# Mutations in a nanobody designed against ribosomal protein uS7

The target is the bacterial small ribosomal subunit protein uS7.

Target sequence: MPRKGHVRKRDSLLDTRFGNLAVTKFINKVMLDGKKSTAEKIVYEALDKAAEKLGVEPIEVFNKAMENVKPLVEVRSRRVGGATYQVPVEVAPARAQALAIRWIISYSRGKKGMPMNERLSREFIDAYKGEGSSIKKREDTHKMAEANRAFAHYRW

Starting nanobody, numbered sequentially along the chain: DVQLVESGGGSVQAGGSLRLSCAASGRISDNFKLAWFRQAPGKEREFVVAIMLALGLKSYADSVKGRFTISVDNAKDTVYLQMNSLKPEDTAVYYCAAKDNNYDGDDSPSYWGLGTQVTVSS

In silico complex, binder last:
Amino acid sequence: MPRKGHVRKRDSLLDTRFGNLAVTKFINKVMLDGKKSTAEKIVYEALDKAAEKLGVEPIEVFNKAMENVKPLVEVRSRRVGGATYQVPVEVAPARAQALAIRWIISYSRGKKGMPMNERLSREFIDAYKGEGSSIKKREDTHKMAEANRAFAHYRW
Amino acid sequence: DVQLVESGGGSVQAGGSLRLSCAASGRISDNFKLAWFRQAPGKEREFVVAIMLALGLKSYADSVKGRFTISVDNAKDTVYLQMNSLKPEDTAVYYCAAKDNNYDGDDSPSYWGLGTQVTVSS
């Protein structure tokens, strides 16, 4: 009996240049209207521009920017006795990567007056240096967890 | 799976100190939340202290703040609770607990030790 609503894995074909799963996931998140080759070009141009300015390899830009942006802790809502609390929790590796991808892309899209490859390049440079909007978001996420440390045991 | 074994409990006079140890059978990683809980006779189990290893973020119950210190030796996979200025109301069975947050989701596994008795006499 066939099942309705099959859950399909995302396309796991690796990016053509680096063969890197994290880069592939990043490109897929940039992609609009299924235009993967356009998204690849944008990301590769952004990494090349950032790498030139930083004096390092493009894949090193990506890897370090991602590691710098990944949050270590966050808050999650939990109901306890009919009330809702912000409970600090450690961020699992897969979620940390997803958040870093999301933040870099969203803050890049918020930039004005330039094409997307330039927006991403600037965010990658800042993130590589431990600066910029994505890093600020990581810091604010950690500050929220720290402010709620009293509730750390509420998810036991 | 992680197994937790507490040690270092015993009897001490008020004002004294004890150091509890909790040996883990499995490796403790940065995605673990570690804690001590305690249960006095006739009372519900209560929170004492927690540490989130990723940021070294510590949280203490008000009743023990300034007197108790949690620490972790990752090389030995051991959690410690240094208890100073002990009071009779600290008398309880102390339990080591760990929560593994390497999982993506709300159902992170929890592990508990069997407990070690602490008795503080007047």
């Amino acid at each position: 009996m066939p099942r309705k609503g099959h859950v399909r894995k995302r396309d796991s074909l690796l990016d053509t240049r680096f063969g890197n799963l994290a880069v592939t996931k990043f490109i897929n998140k940039v992609m609009l209207d299924g235009k993967k080759s356009t998204a690849e070009k944008i990301v590769y141009e952004a990494l090349d521009k950032a790498a030139e300015k930083l004096g390092v390899e493009p894949i090193e830009v990506f890897n370090k920017a991602m590691e710098n942006v990944k949050p270590l802790v966050e808050v999650r809502s939990r109901r306890v006795g009919g009330a809702t609390y912000q409970v600090p929790v450690e961020v699992a590796p897969a979620r940390a990567q997803a958040l870093a991808i999301r933040w870099i892309i969203s803050y890049s899209r918020g930039k004005k007056g330039m094409p997307m490859n330039e927006r991403l390049s600037r965010e990658f440079i800042d993130a590589y240096k431990g600066e910029g909007s994505s890093i600020k978001k990581r810091e604010d996420t950690h500050k929220m967890a720290e402010a709620n440390r009293a509730f750390a045991h509420y998810r036991w | 799976d992680v197994q937790l074994v507490e040690s270092g409990g015993g009897s001490v006079q008020a004002g004294g100190s004890l150091r509890l140890s909790c040996a883990a059978s499995g490796r403790i990683s940065d995605n673990f939340k570690l804690a001590w809980f305690r249960q006095a006779p006739g009372k519900e189990r209560e929170f004492v202290v927690a540490i989130m290893l990723a940021l070294g973020l510590k949280s203490y119950a008000d009743s023990v703040k300034g007197r108790f210190t949690i620490s972790v030796d990752n090389a030995k996979d051991t959690v410690y609770l240094q208890m100073n200025s002990l009071k009779p109301e600290d008398t309880a069975v102390y339990y080591c607990a760990a929560k593994d947050n390497n999982y993506d989701g709300d159902d992170s596994p929890s592990y508990w030790g069997l407990g070690t008795q602490v008795t503080v006499s007047s």

All structures and outcomes described here are computed predictions, with no measurements behind them.

## D107P

Replacing D107 in CDR3 with proline is predicted to weaken binding relative to the starting design. The aspartate has no stable contact with the target, and the proline only grazes target R155. Elsewhere, binder N31 loses its hydrogen bond to the backbone of target V91, and binder K33 loses those to target P88 and A152. Proline restricts the backbone, so a change in loop shape may be unsettling these CDR1 contacts.

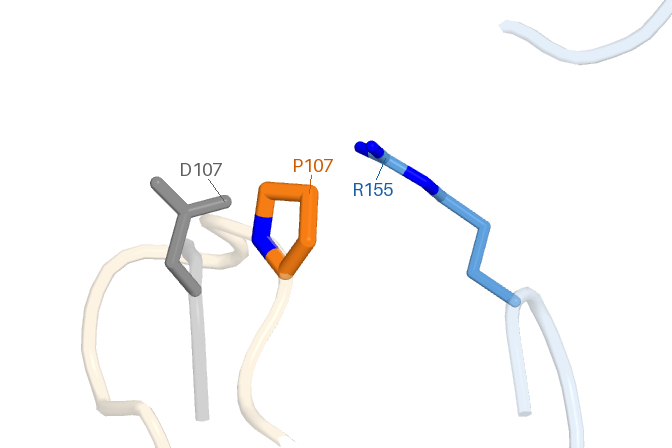
D107P near target R155, with the old binder overlaid on the new pose, the old side chain in gray, the new one in orange and the target in blue. In every panel, a dashed line is a polar contact in that particular model; the text goes by what most predictions agree on, which may be fewer bonds.

## N101W

The CDR3 mutation N101W scores below the starting design. The asparagine rests against target E90 and hydrogen-bonds to it. Tryptophan keeps both interactions and also reaches target V89 and R155, while binder N31 loses its bond to target V91. The larger ring may be hard to accommodate, even though it touches more of the target.

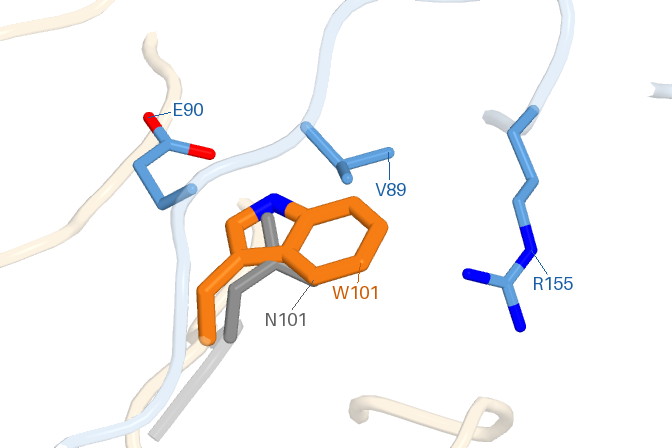
N101W with target V89, E90 and R155.

## L34Q

With L34Q in CDR1, the nanobody is expected to be a weaker binder than the starting design. Both residues make only marginal contact with target W156. CDR2 gains backbone hydrogen bonds to target E90, but binder N31 and K33 lose their bonds to target V91 and P88, respectively. This position usually faces the nanobody core, where a polar glutamine could disturb the support for CDR1.

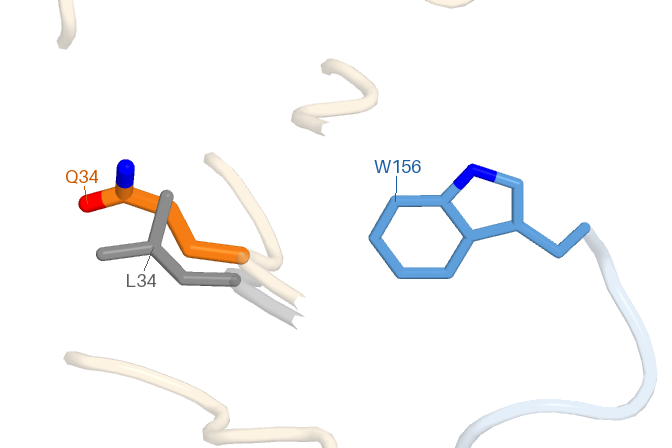
L34Q with target W156.

## S59P

The calculation strongly disfavors S59P in CDR2, so the starting design remains the best design so far. The serine hydrogen-bonds to the backbone of target R149, whereas the proline design cannot be placed reliably on the target. Proline has neither a hydroxyl nor a backbone NH to donate, and it may also distort the local strand, though the uncertain structure leaves the cause open.

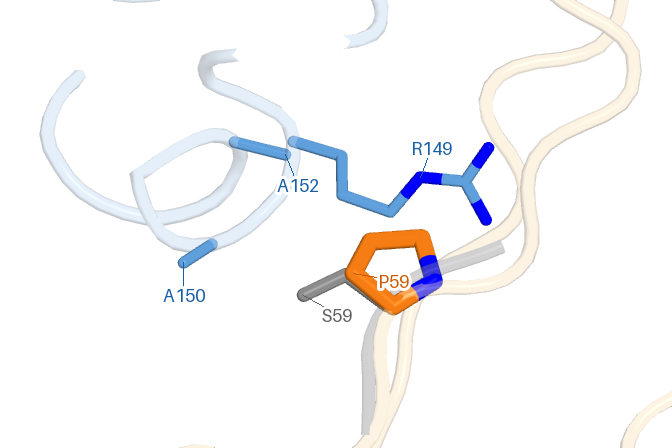
S59P overlaid on the earlier design's pose, with target R149, A150 and A152.

## A50V

A50V in CDR2 is predicted to strengthen binding over the starting design and is carried forward. Alanine makes no lasting target contact, while valine reaches target A152 and W156, plausibly filling a hydrophobic gap. The pose also shifts: binder F32 meets target E90 and binder K33 bonds to the backbone of target R155, while contacts such as that between binder M52 and target V73 disappear. The gain may owe something to this rearrangement too.

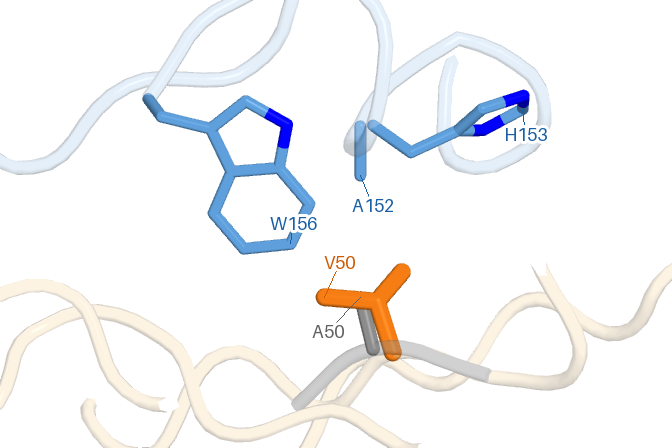
A50V with target A152, H153 and W156.

## K99D

Adding K99D in CDR3 gives a design that scores below the A50V design. Lysine and aspartate both lie against target W156, but after the mutation binder F32 and A54 lose interactions with target E90, and binder Y103 leaves target V91. Reversing the charge in an already acidic loop may change its shape or repel the carboxylate at the end of the target chain.

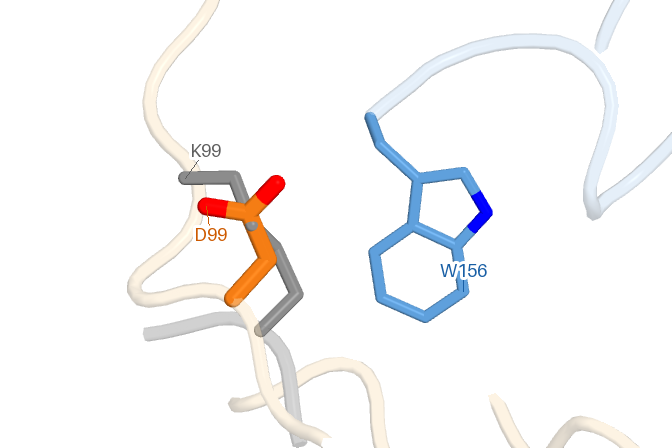
K99D with target W156.

## K33R

The CDR1 mutation K33R is favored by the calculation and joins A50V in the best design so far. Lysine hydrogen-bonds to the target backbone at P88, A152 and R155 and sits against target W156. Arginine keeps all of this except the R155 bond, and adds close contact and a salt bridge with target E90. Its broad guanidinium group probably suits a site that offers both backbone carbonyls and an acidic side chain. Binder N31 also regains its bond to target V91, although binder V50 loses contact with target W156.

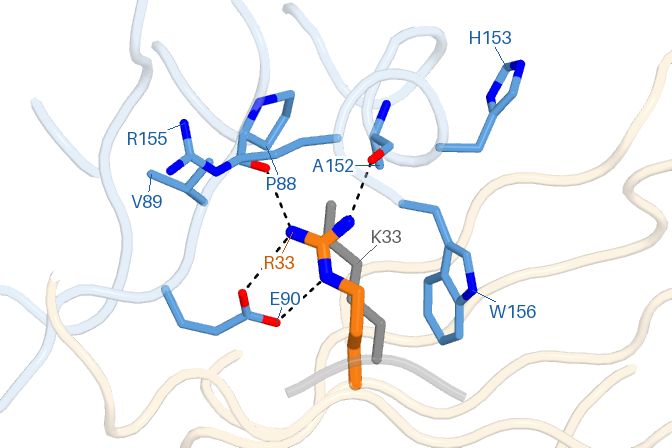
K33R with target P88, V89, E90, A152, H153, R155 and W156.

## S110P

S110P in CDR3 is expected to make a weaker binder than the best design so far. Serine only brushes target W156, whereas proline settles against it. However, binder D104 loses a salt bridge with target R76, and binder N31 and M52 lose contacts with target V91 and V73. A stiffer loop may cost more across the interface than it gains locally.

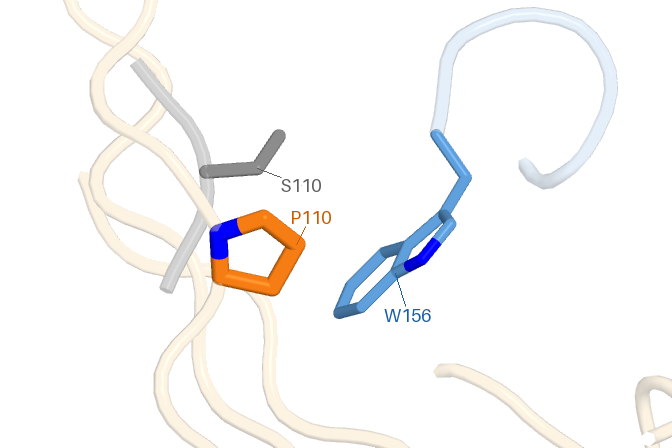
S110P with target W156.

## D106E

D106E in CDR3 leaves predicted binding about the same and is not carried forward. In the best design so far, the aspartate makes only glancing contact with target R155, and the longer glutamate has no consistent target partner. Other contacts are exchanged, with binder V50 meeting target W156 as binder W112 leaves it. Side-chain length appears to matter little here when the negative charge is kept.

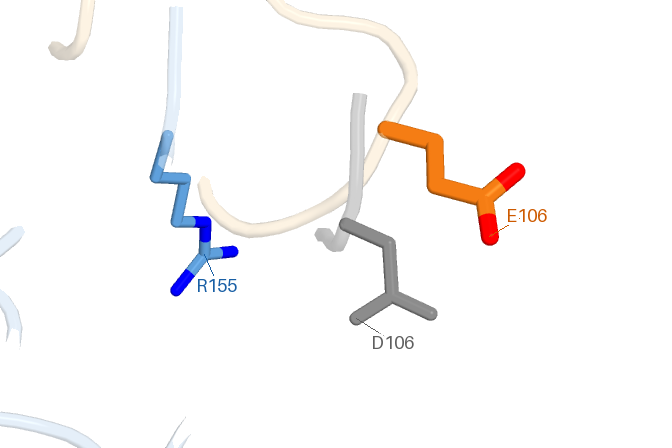
D106E with target R155.

## D106N

At the same position, D106N scores below the best design so far. The aspartate's slight contact with target R155 gives way to a hydrogen bond between the asparagine's backbone and that of target W156. Binder V50 and P109 also meet that tryptophan, but binder N31 and N101 lose their bonds to target V91 and E90. Taken with D106E, this suggests that a negative charge is useful near target R155.

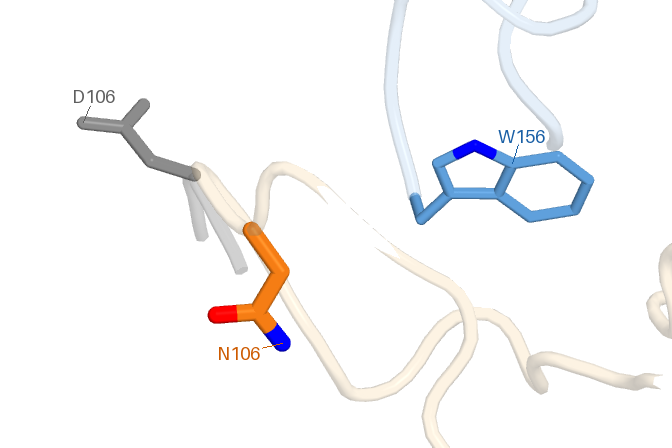
D106N with target W156, the old binder overlaid on the new pose.

## N31L

N31L in CDR1 is predicted to strengthen binding and is kept alongside A50V and K33R. The asparagine's hydrogen bond to the backbone of target V91 disappears, and leucine finds no stable target contact, so local contacts do not explain the result. The benefit may be indirect: binder F32 meets target E90, binder R33 bonds to the backbone of target R155, and binder V50 returns to target W156. Other contacts are lost, including the bond from binder N101 to target E90.

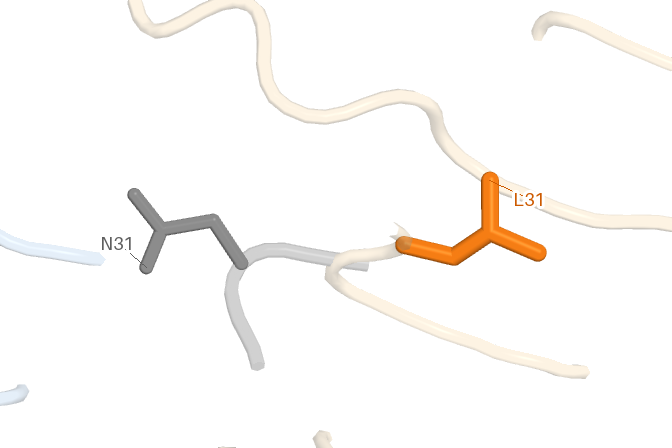
N31L with the old binder overlaid on the new pose and no target residue near enough to draw.

## P109A

The design carrying P109A in CDR3 scores far below the best design so far. Proline lies against target W156, and alanine no longer holds that contact. Binder K99 also loses its hydrogen bond to the backbone of target W156, binder Y103 leaves target E90, and binder K58 loses its backbone bond to target R149. The proline ring probably provides both a surface for the tryptophan and a constraint that organizes CDR3.

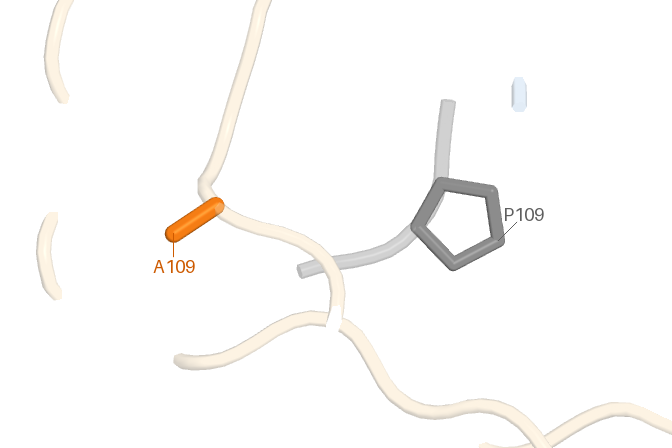
P109A with the old binder overlaid on the new pose and no target residue within drawing range.

## Y103R

Y103R in CDR3 is predicted to weaken binding greatly. In the best design so far, the tyrosine spreads across target E90, V91, A92 and P93. Arginine leaves this patch and only skims target R155 and W156, while binder K99 and D106 lose their hydrogen bonds to target W156. A flexible, charged chain seems a poor substitute for a flat ring on this largely nonpolar stretch.

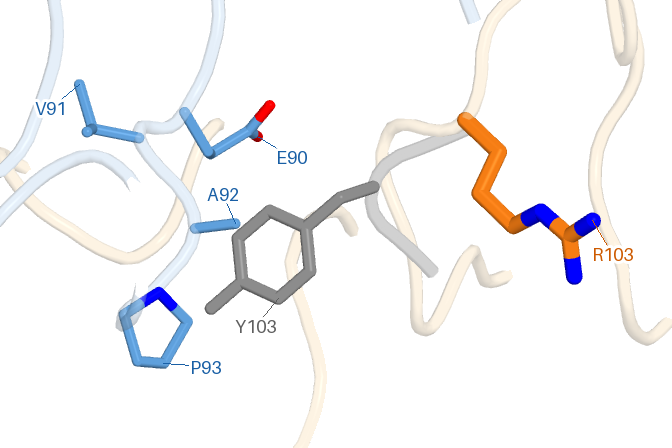
Y103R with target E90, V91, A92 and P93.

## Y103L

With Y103L, the design is expected to be a much weaker binder than the best design so far. Of the target patch covered by tyrosine, leucine touches only A92. The backbone bonds from binder K58 to target R149 and from binder D106 to target W156 are also lost. Together with Y103R, this suggests that the site needs the breadth of the tyrosine, and that hydrophobicity alone is insufficient.

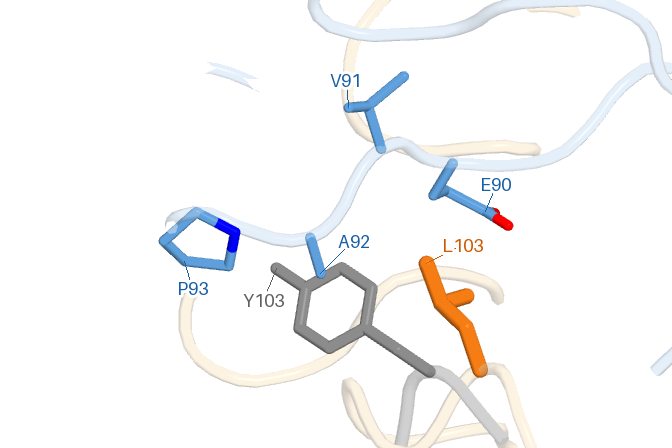
Y103L with target E90, V91, A92 and P93.

## A54K

A54K in CDR2 is disfavored by the calculation and is not retained. Alanine lightly touches target L72 and V73, and lysine keeps only a faint contact with L72. Binder K58 loses its backbone bond to target R149. These small changes explain little, although a charge may be poorly suited to such hydrophobic neighbors.

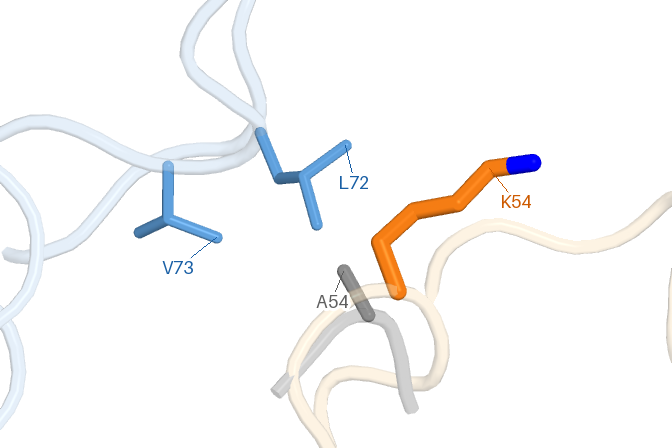
A54K with target L72 and V73.

## A50V, K33R and N31L together

The best design overall combines A50V, K33R and N31L. It scores far above the starting design, and its interface is predicted with confidence.

Final sequence: DVQLVESGGGSVQAGGSLRLSCAASGRISDLFRLAWFRQAPGKEREFVVVIMLALGLKSYADSVKGRFTISVDNAKDTVYLQMNSLKPEDTAVYYCAAKDNNYDGDDSPSYWGLGTQVTVSS

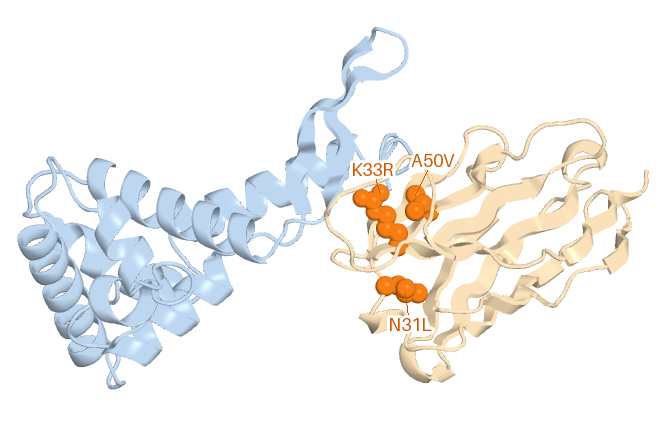
The final complex, with the target in pale blue, the binder in pale orange and the side chains of N31L, K33R and A50V as orange spheres.

The predictions favor a binder that surrounds the target's terminal W156 with mostly nonpolar surface, supplied here by binder A35, F37, V50 and P109 together with R33 and K99. Valine is preferred to alanine at position 50, and proline is strongly preferred to alanine at 109. At 33, arginine is favored over lysine, probably because it links target E90 to the target backbone at P88, A152 and R155.

Tyrosine is favored at binder position 103, where it covers target E90 through P93. Hydrophobic CDR2 residues extend the interface, with M52 on target P88 through E90, L55 on target V73 and H142, and L57 on target A145 and E146. Binder S59 supplies a hydrogen bond to the backbone of target R149. Acidic side chains suit binder positions 106 and 107, and in the final model D107 forms salt bridges with target R78 and R155. Leucine is preferred to asparagine at binder position 31, apparently through an indirect effect.

In the backgrounds tested, the predictions argue against proline at binder positions 59, 107 and 110, glutamine at 34, lysine at 54, aspartate at 99, tryptophan at 101, asparagine at 106, and arginine or leucine at 103. Added contact at the mutated residue can coincide with weaker predicted binding, so each mutation is best judged across the whole interface.